# Mutating a minibinder against a DUF4145 domain-containing protein

The target is a DUF4145 domain-containing protein from Pseudomonadota.

Target sequence: MPLNHSSQYAELTNEHFQAIGKLTVEWSNIEFLLGVLLSRLLVTPEFLARTYTDRMSGAMRQDAIGEACKIHSHRYGYKLIGQEQIEKILDANNKITQLRAIRNKFAHFCWSRSSDEEIFGTNFSGGIPVGNKYKKSFVSFKVAELEELHKKAYEIVDVLSDLTQNLPDIEEEGLGSKIVLLRE

Starting binder: SEALREAVEALAEISEPVPLSVYERLVEASDDPPIDFLKVRAISRAVVNGRLSPEEGKDLLERLMASN

In silico complex, binder last:
Amino acid sequence: MPLNHSSQYAELTNEHFQAIGKLTVEWSNIEFLLGVLLSRLLVTPEFLARTYTDRMSGAMRQDAIGEACKIHSHRYGYKLIGQEQIEKILDANNKITQLRAIRNKFAHFCWSRSSDEEIFGTNFSGGIPVGNKYKKSFVSFKVAELEELHKKAYEIVDVLSDLTQNLPDIEEEGLGSKIVLLRE
Amino acid sequence: SEALREAVEALAEISEPVPLSVYERLVEASDDPPIDFLKVRAISRAVVNGRLSPEEGKDLLERLMASN
């Protein structure tokens, strides 16, 4: 049975769309930087690492990052990557997990305006119903709450950018020179 | 039903004043998920168009989502 989920029928204000759009952009950046971060933790050239990381969901990238951090702490005693950096990575990973639950609602719920500044997200689904009932879920956000979510996402991107720039990297420009020297 | 679906869709598009009690009857019962979603849209459009206050609209939406 068709439902009209078109943005035309959502009645969201430009401010709501802008805040959600900004959050979506930051979320895409977070997921990209998780792949870069994982490549740094695995000490693998970024484009070689992409043979695996590009095929992983953001959640899978986070799980792998968590396991890599455990190995850095327990097996290598922070000798490859220091404890302070590992703790920052784990903190960022936790914040991303918290934000994912909210971001998934913007991807999967149907949104409608409940006032000039508030939107209402609804979900009419779930497992197999018992009797003639089904699951109803809802959440509401004011513009200020959406803007705070964007701010949190922006801060995570900033932390991930800093981490990936400051962790060891294998420079691609030098690989060719090393191969030529080995031939000699 | 198809008649109910058509009535809820018409309610979302109506330009005339609609008594609050019409919306209250709609949210008192659960229907199929597609129809219940159309109720959400009808209430939302009524708020946007000034036929319901934001407080009335929010109350109706919460009551709809609580009903089963």

All structures and binding outcomes here are computed predictions, not assay measurements.

## Round 1: R5L, D36E, V47K, L61Y

True or false: these mutations would boost the starting binder's affinity. False; predicted affinity drops sharply.

In the starting binder, Asp36 rests against the target's Phe124, hydrogen-bonds to Tyr134 and forms a salt bridge with Lys136. Binder Leu61 lies against target Phe120, while binder Arg5 and Val47 only graze the surface. The variant cannot be placed reliably on the target, so contacts do not reveal the culprit. The starting binder remains the working design.

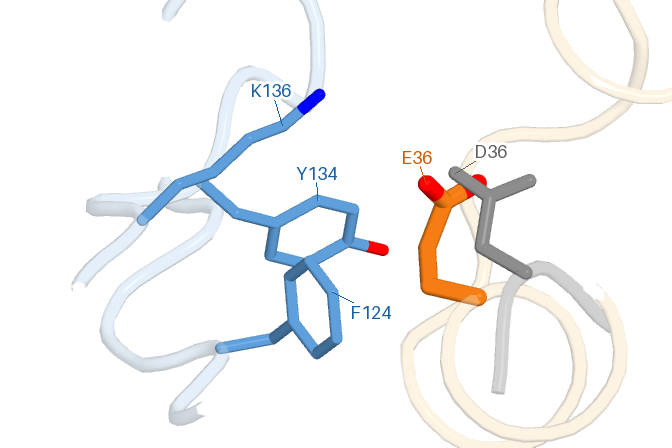
D36E, with the old side chain in gray, the new one in orange, and target Phe124, Tyr134 and Lys136 in blue. Only one of the repeated predictions is pictured each time, with dashes for its possible hydrogen bonds; a bond that most other predictions lack is treated as absent in the text.

## Round 2: P33N, R45K, V48I, S67G

After these mutations, does the binder hold the target more or less avidly? Far less avidly, the prediction says, so they are dropped.

Beforehand, the binder's helix 3 sets Pro33 against target Tyr134, pairs Arg45 with target Glu11, and rests Val48 on target Glu11 and Arg113. Binder Ser67 hydrogen-bonds to target Lys136. Glycine has no hydroxyl to offer, and asparagine lacks proline's nonpolar ring, but without a dependable model of the complex these are only possible causes.

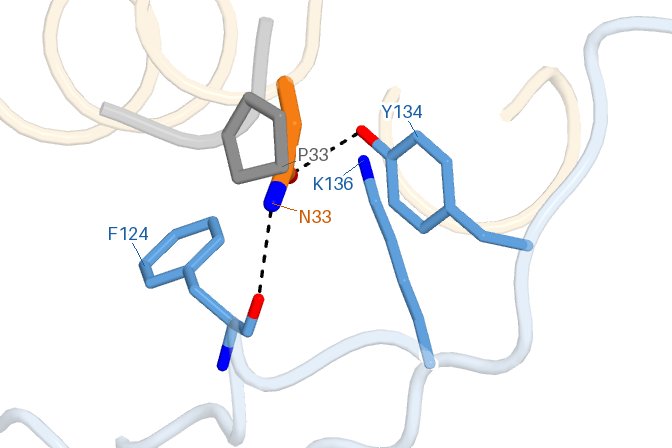
P33N beside target Phe124, Tyr134 and Lys136.

## Round 3: S15E, P34N, E62L, L64V

Should we expect this variant to keep, gain or lose binding? It is predicted to gain, and becomes the working design.

On the binder's helix 4, Glu62 hardly reaches target Phe120, whereas Leu62 settles against target Phe138. Trading a charge for a hydrocarbon beside aromatic rings plausibly helps, though its effect is not isolated. Binder Val64 keeps the backbone hydrogen bond to target Lys136, Asn34 gives up proline's contact with target Met1 and Leu3, and loop position 15 stays out of the interface.

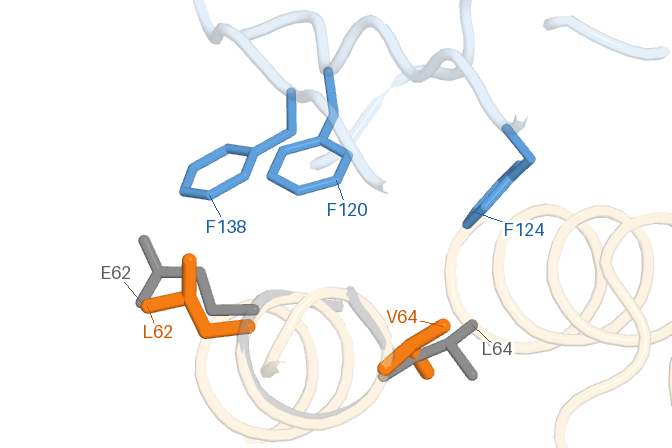
E62L and L64V with target Phe120, Phe124 and Phe138.

## Round 4: D36G, R41M

Can this pair be regarded as beneficial for engaging the target? No, it is predicted to be severely detrimental and is discarded.

Binder Arg41, on helix 3, leans on the target's Tyr9 and hydrogen-bonds to its Ser112 and Asn4 backbone. Methionine's side chain cannot donate those bonds, and glycine at binder position 36 cannot make the salt bridge to target Lys136. Either loss could explain why no convincing bound arrangement emerges.

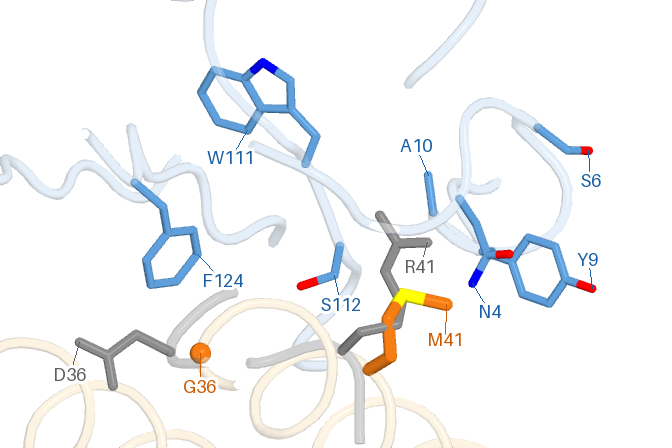
R41M and D36G among target residues including Asn4, Tyr9, Ser112 and Phe124.

## Round 5: D31N, D36E, F37L, V40S

Is this variant a stronger binder than the working design? No, it is computed to be much weaker, and is set aside.

Binder Glu36 retains the salt bridge to target Lys136 but not the hydrogen bond to Tyr134, which also loses touch with binder positions 31 and 33. Binder Leu37 meets the same partners as phenylalanine, with a smaller surface. Binder Ser40 exchanges valine's packing against target Thr122 for a hydrogen bond to Ser112. Thinner nonpolar packing may outweigh that new bond.

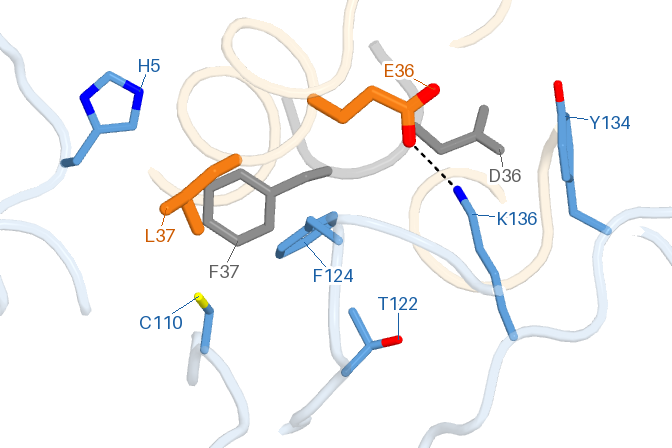
F37L and D36E with target His5, Cys110, Thr122, Phe124, Tyr134 and Lys136.

## Round 6: D31R, P33I, F37L, L38Y

True or false: this set would raise affinity for the target. False; modelled affinity goes down, and the working design stands.

Arg31 puts a positive charge on the binder's loop near target Lys136, which probably repels it. Binder Leu37 leaves target His5 and Cys110 for Leu3, and binder Arg41 loses its bonds to target Asn4 and Ser112. Binder Ile33 does touch target Phe124 and Tyr134, and Tyr38 reaches target Leu3, but these apparently do not compensate.

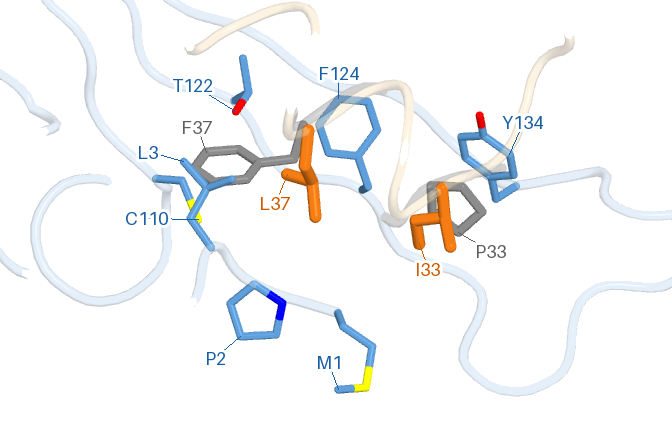
F37L and P33I near target residues including Leu3, Cys110, Phe124 and Tyr134.

## Round 7: L61N, M65H

With these mutations, is binding more or less avid? Much less avid, by prediction, so neither is kept.

Both sites are on the binder's helix 4. Leu61 covers target Phe120, while Met65 spreads across a patch that includes target Phe120, Thr122, Phe124 and Phe138. The variant finds no well-defined position on the target, and the likely reason is that polar side chains suit this aromatic surface poorly.

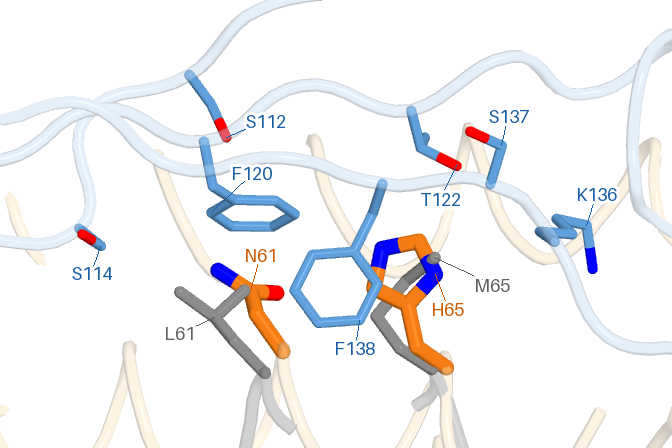
M65H and L61N with target residues including Phe120, Thr122 and Phe138.

## Round 8: E9L, V48A

Is this variant expected to keep, gain or lose binding? A gain is expected, and both mutations join the working design.

Glu9, on the binder's helix 1, has no lasting contact, but Leu9 meets Leu3 near the target's N-terminus. Binder Ala48 still touches target Glu11 and Arg113 despite its smaller size, and nearby binder Arg45 now nestles against that glutamate. The benefit could come from the new hydrophobic contact, a closer fit around alanine, or both.

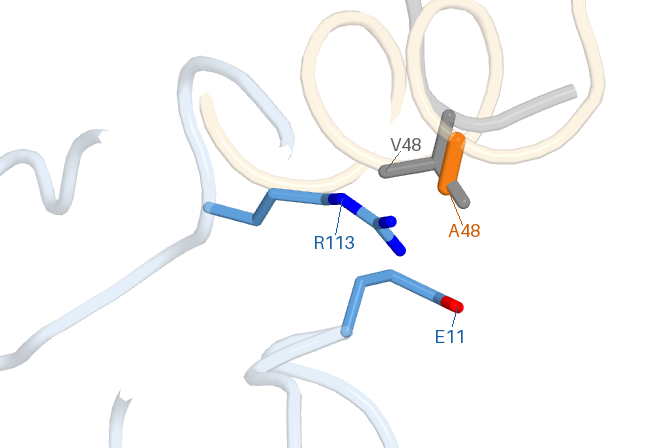
V48A beside target Glu11 and Arg113.

## Round 9: D32F, R41L

Can these changes be counted as helpful for engaging the target? No, they are highly detrimental in the model and are left behind.

In the working design, Arg41 lies along the target's Leu3, Tyr9 and Ala10, hydrogen-bonding to Ser112 and the backbones of Ser6 and Trp111. Leu41 merely rests against target Asn4. Binder Phe32 finds no steady partner, and binder Leu9 and Ala12 lose target Leu3. Together with R41M, this suggests the site needs arginine's polar tip.

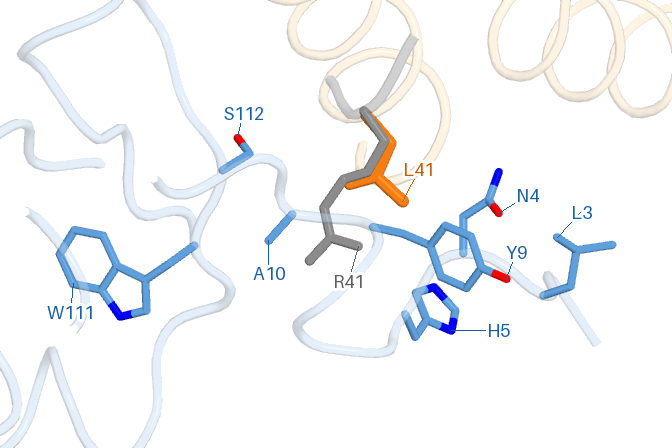
R41L with target residues including Leu3, Asn4, Tyr9, Trp111 and Ser112.

## Round 10: F37Y, L62G

Does this variant bind more strongly than the working design? No, it is predicted to be far weaker, so nothing carries forward.

Binder Phe37 sits among target His5, Cys110 and Phe124, where an added hydroxyl might not fit. Glycine at binder position 62 removes the side chain that meets target Phe138 and may loosen helix 4. The modelled complex is too uncertain to separate these ideas.

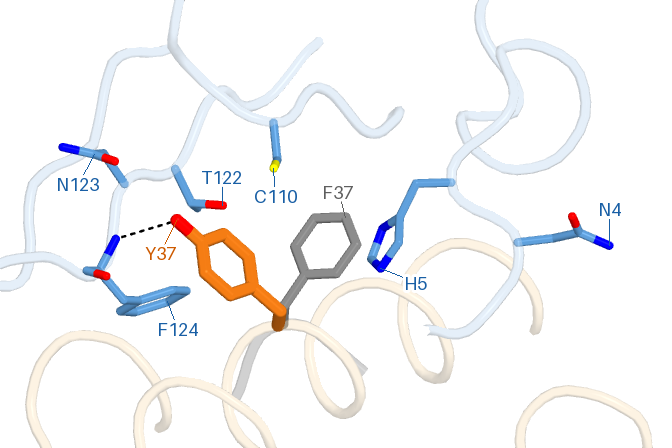
F37Y among target residues including His5, Cys110 and Phe124.

## Round 11: D36E, M65T

True or false: this pair would boost affinity. False; computed affinity falls steeply, and the pair is dropped.

Glutamate preserves the binder's negative charge opposite target Lys136. Threonine, however, is short, branched and polar, and probably cannot span target Phe120, Phe124 and Phe138 as binder Met65 does. That reading agrees with round 7, though there is no trustworthy bound structure to check it against.

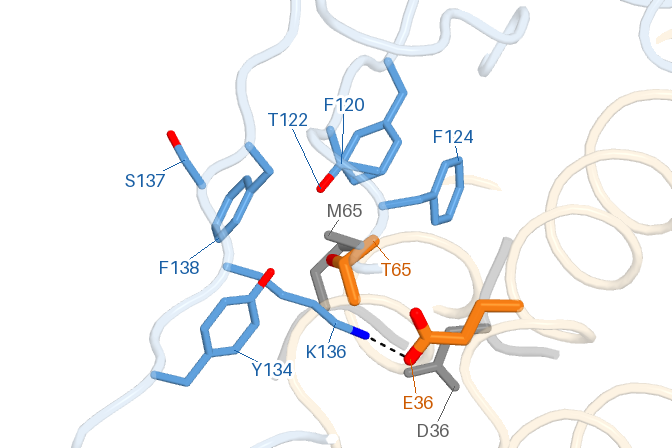
M65T and D36E with target residues including Phe120, Phe124, Lys136 and Phe138.

## Round 12: K58Y, L61F

After these swaps, does the binder bind more or less avidly? Far less avidly, the prediction suggests, and the working design is unchanged.

Binder Lys58 forms a salt bridge with target Glu118 and lies against Phe120, while binder Leu61 touches target Ser114 and Phe120. Tyrosine forfeits the charge pair, and the new rings may crowd this face of helix 4. The variant has no reliable placement to confirm either cause.

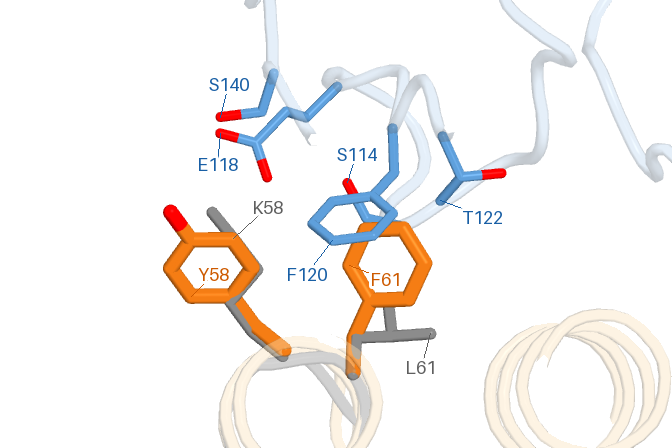
K58Y and L61F, laid onto the earlier design's pose, near target Ser114, Glu118 and Phe120.

## Round 13: D36E, V40I

Would this variant keep, gain or lose binding? It is predicted to gain, and both mutations are carried forward.

Binder Glu36 gives up the hydrogen bond to target Tyr134, but keeps its Phe124 contact and Lys136 salt bridge, and now also lies along that lysine. Binder Ile40 meets target Thr122 as valine does, and binder Asn34 gains a hydrogen bond to target His5. Slightly larger side chains of the same chemistry may fill the interface better. The result also suggests that D36E's companions caused the losses in rounds 1, 5 and 11.

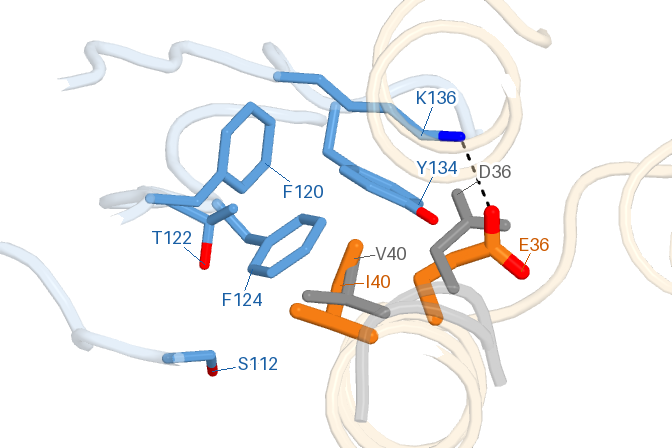
D36E and V40I with target residues including Thr122, Phe124, Tyr134 and Lys136.

## Round 14: L38A, L62K

Can this pair be considered beneficial for binding? No, it is modelled as strongly detrimental and is not adopted.

Binder Leu38 rests on target Asn4 and His5, whereas alanine only brushes Leu3. Binder Lys62 still reaches target Phe138 but loses leucine's contact with Phe120, from which binder Lys58 also parts. Reduced hydrophobic cover on both patches is a reasonable explanation.

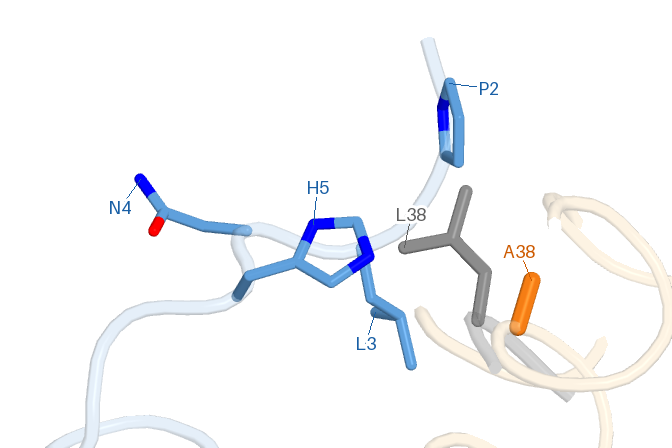
L38A beside target Pro2, Leu3, Asn4 and His5.

## Round 15: E13D, N34S, S44N, P54I

Is this variant a stronger binder than the working design? No, its predicted binding is much weaker, and it is discarded.

Binder Ser44 hydrogen-bonds to the backbone of target Arg113, a close approach that may leave little room for asparagine. Binder Asn34 bonds to target His5, Pro54 sits against target Ser115, and Glu13 only skims the target's N-terminus. With no credible complex for the variant, the cause stays unresolved.

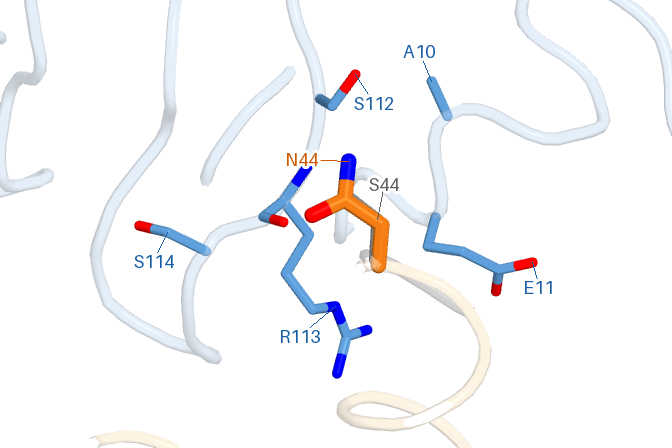
S44N, laid onto the earlier design's pose, near target Ser112, Arg113 and Ser114.

## The resulting sequence

The best design overall comes from round 13. It carries E9L, S15E, P34N, D36E, V40I, V48A, E62L and L64V, has a confidently modelled interface, and is predicted to bind far better than the starting binder.

Final binder: SEALREAVLALAEIEEPVPLSVYERLVEASDDPNIEFLKIRAISRAVANGRLSPEEGKDLLLRVMASN

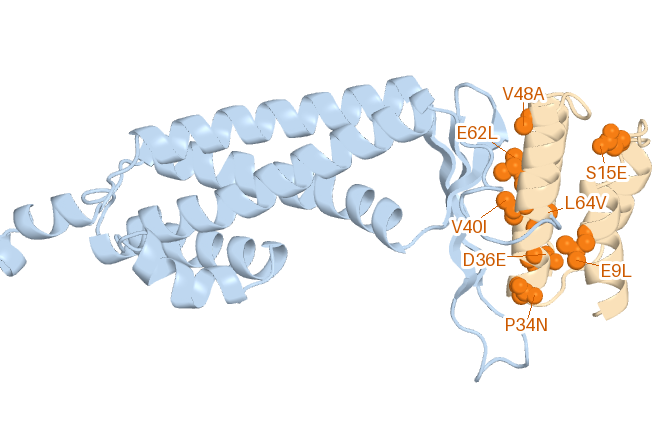
The whole final complex, with the target in pale blue, the binder in pale orange and side chains that differ from the start as orange spheres.

## What this target wants from a binder

Every round changes several residues, so preferences at single positions are inferences. Over the target's strand residues Phe120, Thr122, Phe124 and Phe138, the predictions favor aliphatic side chains and methionine, supplied by binder Ile40, Leu61, Leu62 and Met65. They also favor hydrophobic cover for the target's N-terminal loop, from binder Leu9, Phe37 and Leu38.

Among polar contacts, they favor binder Arg41 bonding to target Ser112 and nearby backbone, and a small Ser44 at the backbone of target Arg113, with alanine sufficient at binder position 48. Charges are complementary: binder Glu36, Arg45 and Lys58 face target Lys136, Glu11 and Glu118, respectively.

On the binder, the predictions argue against a nonpolar replacement for Arg41, swapping Phe37 for leucine or tyrosine, aromatic rings at position 61, and a positive charge at position 31. They likewise disfavor shrinking the side chains at 38, 40, 61, 62 and 65 or making them polar.